# Antibody mutations against a TonB C-terminal domain protein

The target is a TonB C-terminal domain-containing protein from Methylobacterium.

Target sequence: MGRLLGGIERARWGAALLLAIGLTSAAQAEPASTLRDMWGALGTCTGRIRVPQEASGSEVTVLFTMRRDGSLQGRPRITHSRLVGDEAARRDFVAAALAALAACFPLPITEGLGGAVAGRPIRYRITSGTRGA

Starting antibody Fv, with VH and VL each numbered sequentially: VH: EVQLQESGPSLVKPSQTLSLTCSVTGDSIDWGVYSWIRKFPGNKLEYMGYIVWDDKTLYHPSLKSRISITRDTSKNQYYLQLNSVTTEDTATYYCARNDRQYWGQGTSVTVSS VL: DIVLTQSPATLSVTPGDSVSLSCRASQSVGGMLHWYQQKSHESPRLLIKYASFRASGIPSRFSGSGSGTDFTLSINSVETEDFGMYFCQQKGYLPFTFGGGTKLEIK

All structures and binding effects here are computed predictions, not experimental measurements.

## The loops facing the target's arginines

In which direction does VH Asp30Gln push predicted binding? Sharply downward. Asp30, in CDR-H1, only grazes target Arg75, yet with glutamine the complex cannot be modelled confidently. Losing a negative charge near that arginine may matter, though so faint a contact hardly explains the drop.

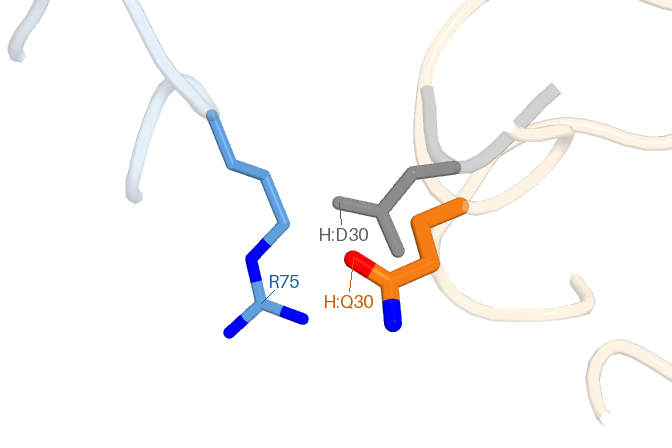
VH Asp30Gln is shown beside target Arg75, with the old side chain gray, the new one orange and target residues blue. Each close-up shows one of several predicted models, with close polar atoms joined by dashes; the text goes by what most predictions agree on, which may be fewer bonds.

What happens to binding with VH Asp99Ile and VL Tyr93Phe? It likely stays put, and the starting antibody remains the working design. In CDR-H3, isoleucine gives up the aspartate's contact with target Ala103. In CDR-L3, phenylalanine still lies against target Arg50 but lacks the hydroxyl that hydrogen-bonded to it. The pose shifts, and neither lost interaction appears essential.

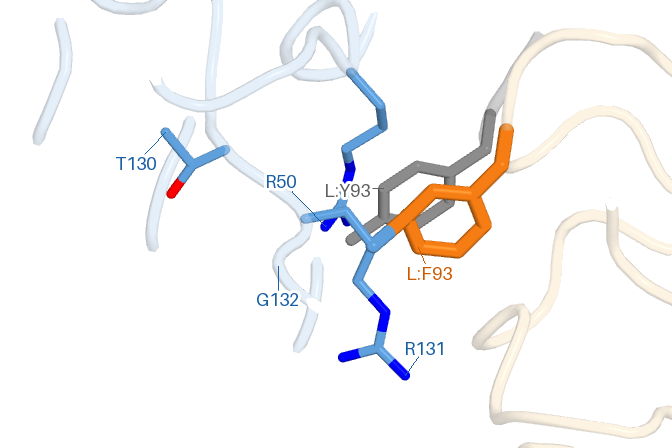
VL Tyr93Phe is shown with target Arg50 and Arg131.

Would a candidate with VH Tyr50Trp and VL Tyr93Trp bind less well than the working design? Yes, it is predicted to, and its placement becomes uncertain. VH Tyr50, in CDR-H2, normally rests on target Ala95 and Ala99 and hydrogen-bonds to the backbone of Ala95 and Ala96. Tryptophan is bulkier and has no hydroxyl, so it may suit this helix poorly, though crowding at VL 93 could also contribute.

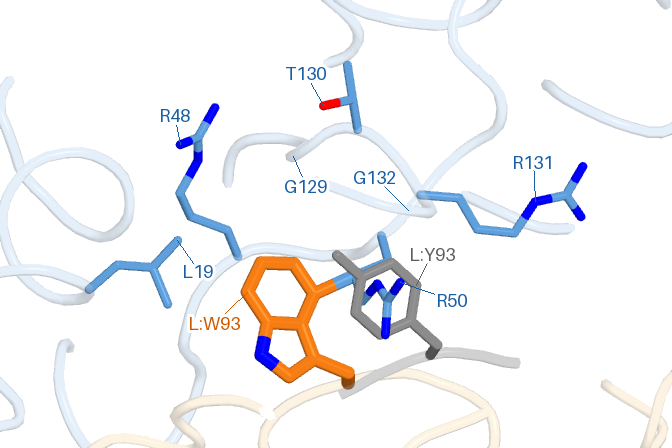
VL Tyr93Trp is shown with target Arg48, Arg50 and Arg131.

With VL Arg54Gly and VL Tyr93Asp, does the antibody lose some of its grip? No, the predicted grip is about equal, and neither is kept. Arg54, in CDR-L2, has no steady contact, and glycine merely brushes target Gln28. Asp93 trades the tyrosine's hold on target Arg50 for a salt bridge with Arg131. The shifted pose adds backbone hydrogen bonds to target Ala29 and Pro106, so gains and losses may cancel.

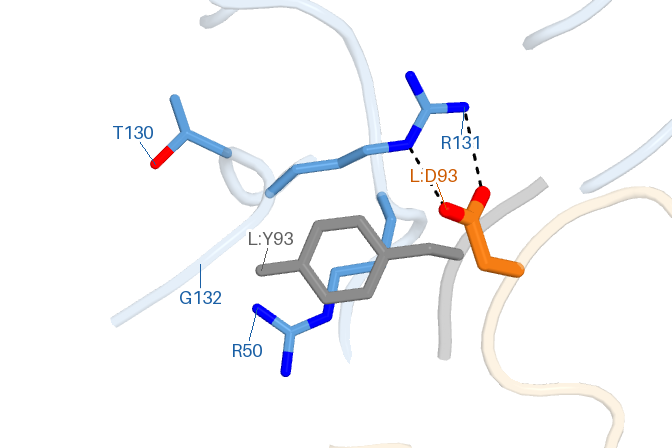
VL Tyr93Asp is shown with target Arg50 and Arg131.

Which way do VL Met32Lys and VL Gly92Asp move predicted binding? Strongly upward, and this candidate becomes the working design. Met32, in CDR-L1, only skims target residues 44 to 46, whereas lysine hydrogen-bonds to the backbone of Thr46 and Arg48. In CDR-L3, Asp92 turns a faint contact with target Arg50 into a salt bridge as the pose adjusts. Both suit this polar patch, and their contributions cannot be separated.

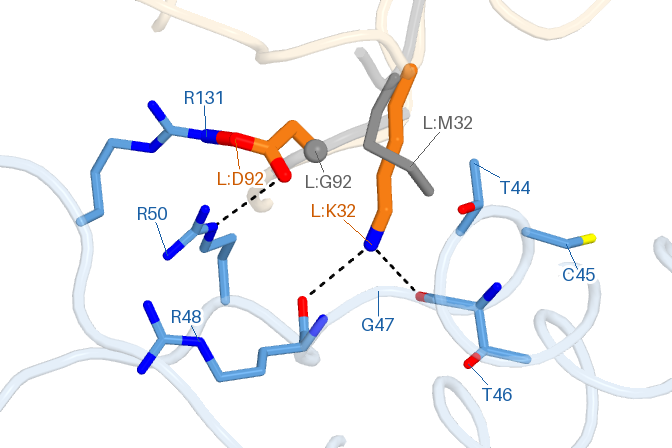
VL Met32Lys and Gly92Asp are shown with target Thr46, Arg48 and Arg50.

What becomes of binding in the VH Trp31Ser candidate? It likely goes up, and the serine is carried forward. The tryptophan lies against target Leu72 and Arg75, while serine touches only Arg75. In the new pose, VH Trp53 loses its hydrogen bond to target Pro76, but the VH Asp30 backbone bonds to Arg75, VL Lys49 bonds to the target Pro106 backbone, and VL Phe53 reaches target Pro108. Removing the large ring may let the antibody settle better.

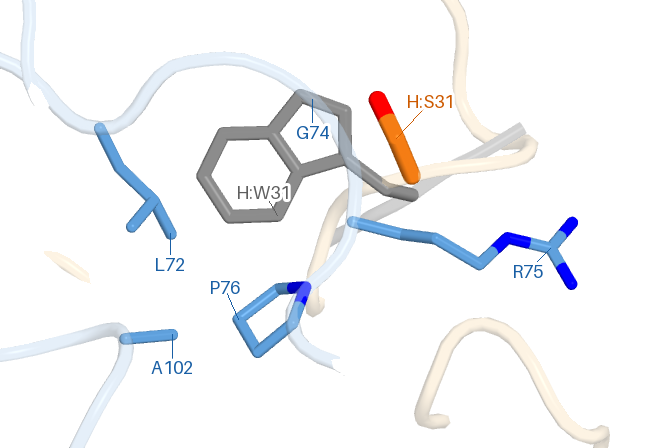
VH Trp31Ser is shown with target Leu72, Arg75 and Pro76.

## The helix face and the CDR2 loops

Would VH Val33Ala with VL Ser28Asp bind less well than the working design? Yes, far less well by prediction. Alanine still touches target Ala99, and Asp28, in CDR-L1, makes a salt bridge and a backbone hydrogen bond with target Arg48 where serine had no steady partner. But the pose moves, and VH loses its contacts from Asp30 to target Arg75, Val52 to Ala95 and Lys56 to Arg91. The new salt bridge apparently cannot offset the disturbance.

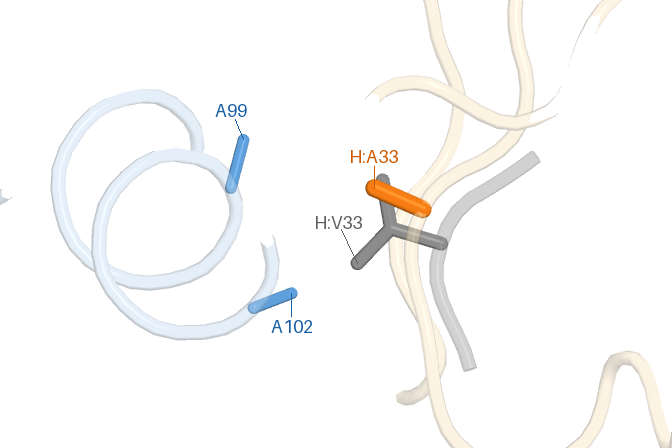
VH Val33Ala is shown with target Ala99 and Ala102.

Do VL Ser28Thr and VL Tyr50Gly loosen the antibody's hold? Yes, the predicted hold is much weaker. Neither serine nor threonine at 28 steadily touches the target. Tyr50, in CDR-L2, leans on target Cys45, and glycine leaves no side chain to do so. The pose shifts, breaking the salt bridge from VL Asp92 to target Arg50. The missing ring is a plausible cause, but it is not tested alone.

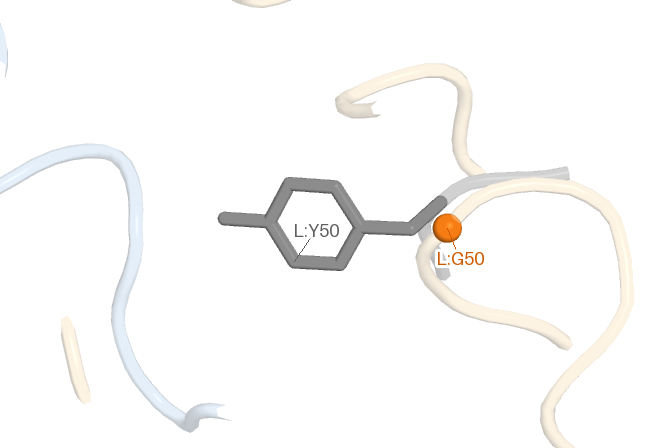
VL Tyr50Gly is shown with the old binder laid onto the new pose and no target residue near enough to draw.

In which direction does VH Trp53Phe push predicted binding? Downward. Trp53, in CDR-H2, spans target Arg75, Pro76 and Leu98. Phenylalanine keeps the last two and adds Ala102, but lets go of Arg75. In the altered pose, VH Asp54 forms a salt bridge with that arginine, while VH Arg71 brings a like charge close and VH contacts with target Arg91 and Ala95 are lost. The larger ring seems better at covering both loop and helix.

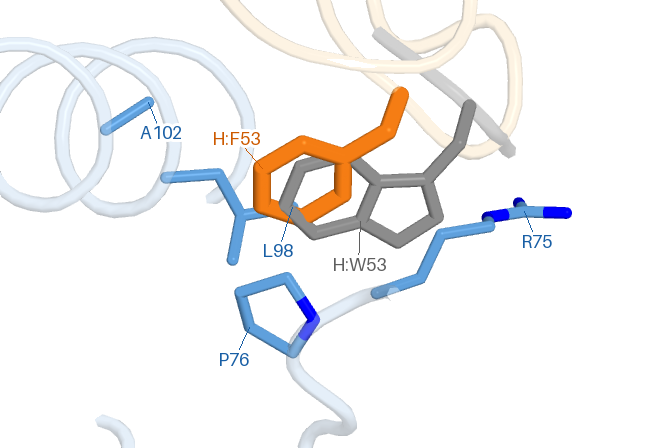
VH Trp53Phe is shown with target Arg75, Pro76, Leu98 and Ala102.

What happens to binding with VH Thr57Leu and VH Leu58Gln? It likely falls steeply. Position 57 makes only glancing contact with the target helix before and after. Leu58 rests against target Asp92, and glutamine substitutes a hydrogen bond to its backbone. VH Asp54 gains a salt bridge with target Arg75, while VH Lys56 leaves target Arg91. Close packing may be worth more here than polar bonds, though the contacts explain little of so large a fall.

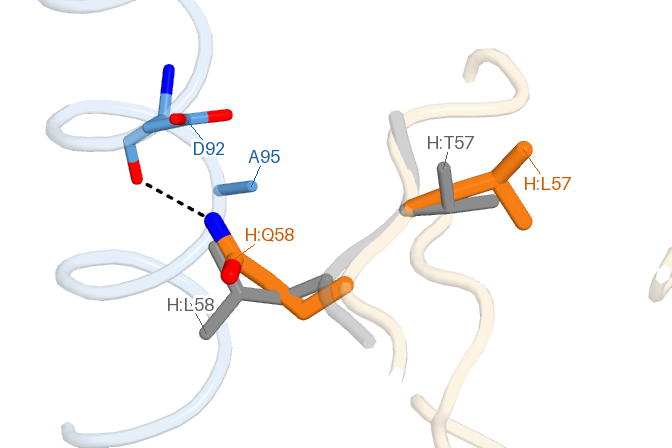
VH Thr57Leu and Leu58Gln are shown with target Asp92 and Ala95.

Would a candidate with VH Trp53Tyr and VL Phe53Tyr bind less well than the working design? Yes, it is expected to be much weaker. The VL tyrosine keeps the phenylalanine's contacts with target Ala29 and Pro108. The VH tyrosine holds target Pro76 and Leu98 but loses Arg75. As with VH Trp53Phe, the pose shifts, VH Arg71 nears Arg75, and contacts with target Arg91 and Ala95 go. That resemblance points toward the VH mutation.

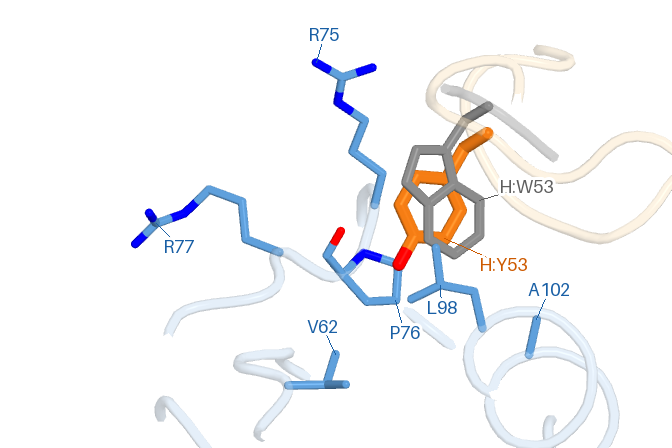
VH Trp53Tyr is shown with target Arg75, Pro76 and Leu98.

With VL Ser28Thr and VL Ser52Trp, does the antibody cling less tightly? Yes, much less tightly in the model. Thr28 again finds no steady partner. Trp52, in CDR-L2, preserves the serine's backbone hydrogen bond to target Gln28 and adds contact with Ala27, while VH Arg71 ends up near target Arg75. That repulsion may hurt, but the contacts offer no clear explanation.

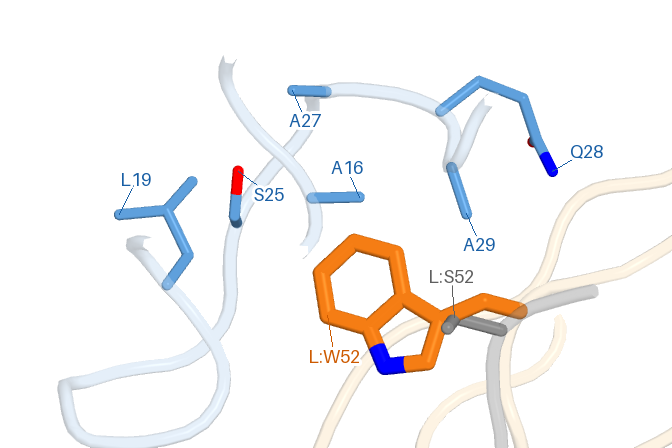
VL Ser52Trp is shown with target Ala27, Gln28 and Ala29.

## CDR-H1 and the VL contact patches

Which way do VH Ser31Leu and VL Asp92Arg move predicted binding? Far downward, with no reliable pose. Leucine replaces the small serine beside target Arg75, and arginine replaces the salt-bridge partner of target Arg50. Setting one positive charge against another is the likelier problem, since even tryptophan at VH 31 allows a modelled complex.

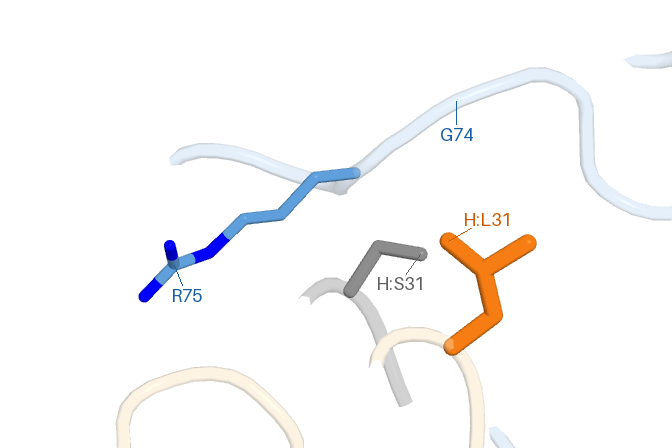
VH Ser31Leu is shown with target Gly74 and Arg75.

What becomes of binding with VH Gly32Asn and VL Phe53Tyr? It likely goes up, and both join the working design. Asn32 lightly touches target Ala102, where glycine had no steady contact, and VL Tyr53 keeps target Ala29 and Pro108. Elsewhere, VL Tyr50 gains target Thr44 and VL Ser65 gains Ala26. Neither mutation can take sole credit, but the VL tyrosine is evidently tolerated, which further implicates VH Trp53Tyr in the earlier pairing.

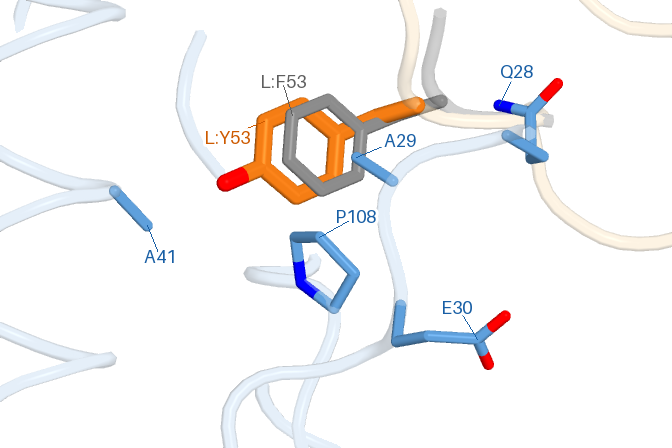
VL Phe53Tyr is shown with target Gln28, Ala29 and Pro108.

Would VH Asn32Val with VH Trp53Ile bind less well than the working design? Yes, the predicted loss is large. Isoleucine retains only target Arg75, while Val32 takes over the tryptophan's contacts with Pro76, Leu98 and Ala102. The pose shifts, and contacts with target Ala26, Gln28 and Pro106 are lost. Two small branched side chains seem a poor substitute for one broad ring.

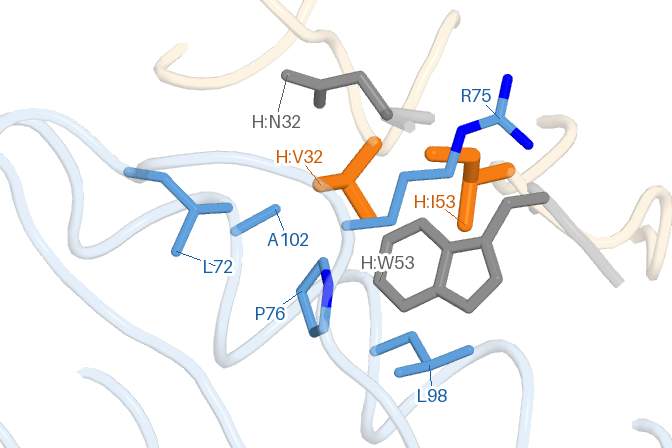
VH Asn32Val and Trp53Ile are shown with target Arg75, Pro76, Leu98 and Ala102.

Do VH Ser31Ala and VL Tyr93Lys weaken the antibody's grip? Yes, the computed grip is far weaker. Alanine, like serine, only brushes target Arg75. Lysine lies against target Arg50 and Arg131 as tyrosine did, but brings a positive charge close to Arg50, and VL loses contacts with target Thr44 and Gln28. Repulsion is a reasonable inference, since candidates carrying phenylalanine or aspartate here hold their level.

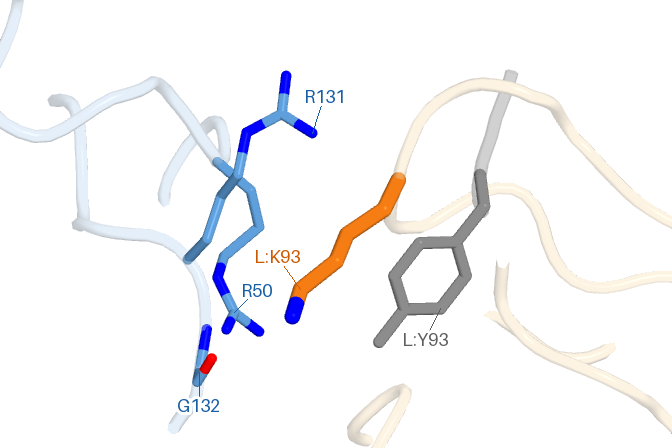
VL Tyr93Lys is shown with target Arg50 and Arg131.

In which direction do VL Tyr50Arg and VL Tyr53Arg push predicted binding? Downward, so the working design stands. The arginine at 50 keeps target Cys45 but loses Thr44, and the one at 53 only skims target Gln28, Ala29 and Pro108. The shifted pose gains a hydrogen bond to target Arg131 but drops contacts with Arg91 and Pro106. Flat rings probably suit this largely uncharged surface better than flexible, charged side chains.

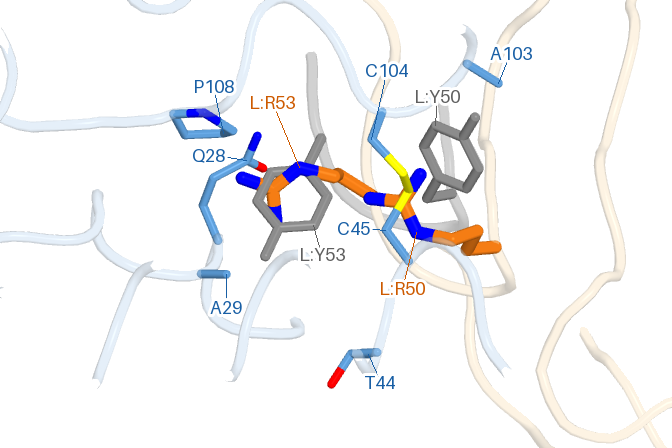
VL Tyr50Arg and Tyr53Arg are shown with target Ala29, Thr44, Cys45 and Pro108.

## The interface as a whole

The best design carries VH Trp31Ser and Gly32Asn with VL Met32Lys, Phe53Tyr and Gly92Asp. It has a confidently modelled interface and is predicted to bind far better than the starting antibody.

Its sequence: VH: EVQLQESGPSLVKPSQTLSLTCSVTGDSIDSNVYSWIRKFPGNKLEYMGYIVWDDKTLYHPSLKSRISITRDTSKNQYYLQLNSVTTEDTATYYCARNDRQYWGQGTSVTVSS VL: DIVLTQSPATLSVTPGDSVSLSCRASQSVGGKLHWYQQKSHESPRLLIKYASYRASGIPSRFSGSGSGTDFTLSINSVETEDFGMYFCQQKDYLPFTFGGGTKLEIK

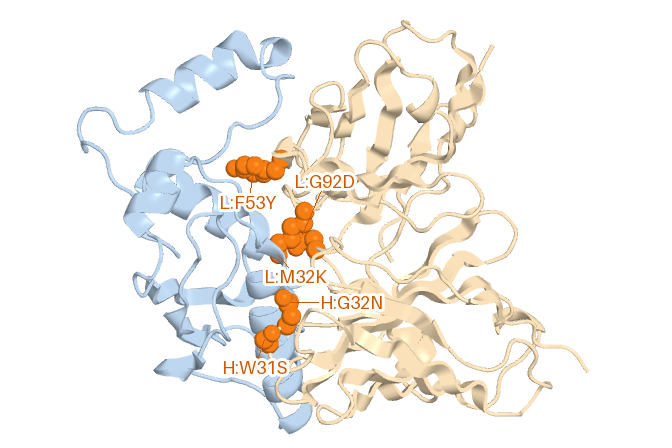
The whole final complex is shown with the target pale blue, the binder pale orange and side chains that differ from the start as orange spheres.

On VH, the predictions favor tryptophan at 53 across target Arg75, Pro76, Leu98 and Ala102, with Asp30 pairing with Arg75 and a small serine at 31. They also favor keeping Val33, Tyr50 and Leu58 against the alanine-rich target helix, although these were changed only in pairs.

On VL, they favor an acid at 92 facing target Arg50, together with a lysine at 32 that reaches the target Thr46 backbone. Aromatic rings are preferred at 50, against target Thr44 and Cys45, and at 53, against Ala29 and Pro108.

The predictions argue against positive charges at VL 92 or 93, smaller side chains at VH 53, and adding a salt bridge or hydrogen bond at the expense of existing packing along the target helix.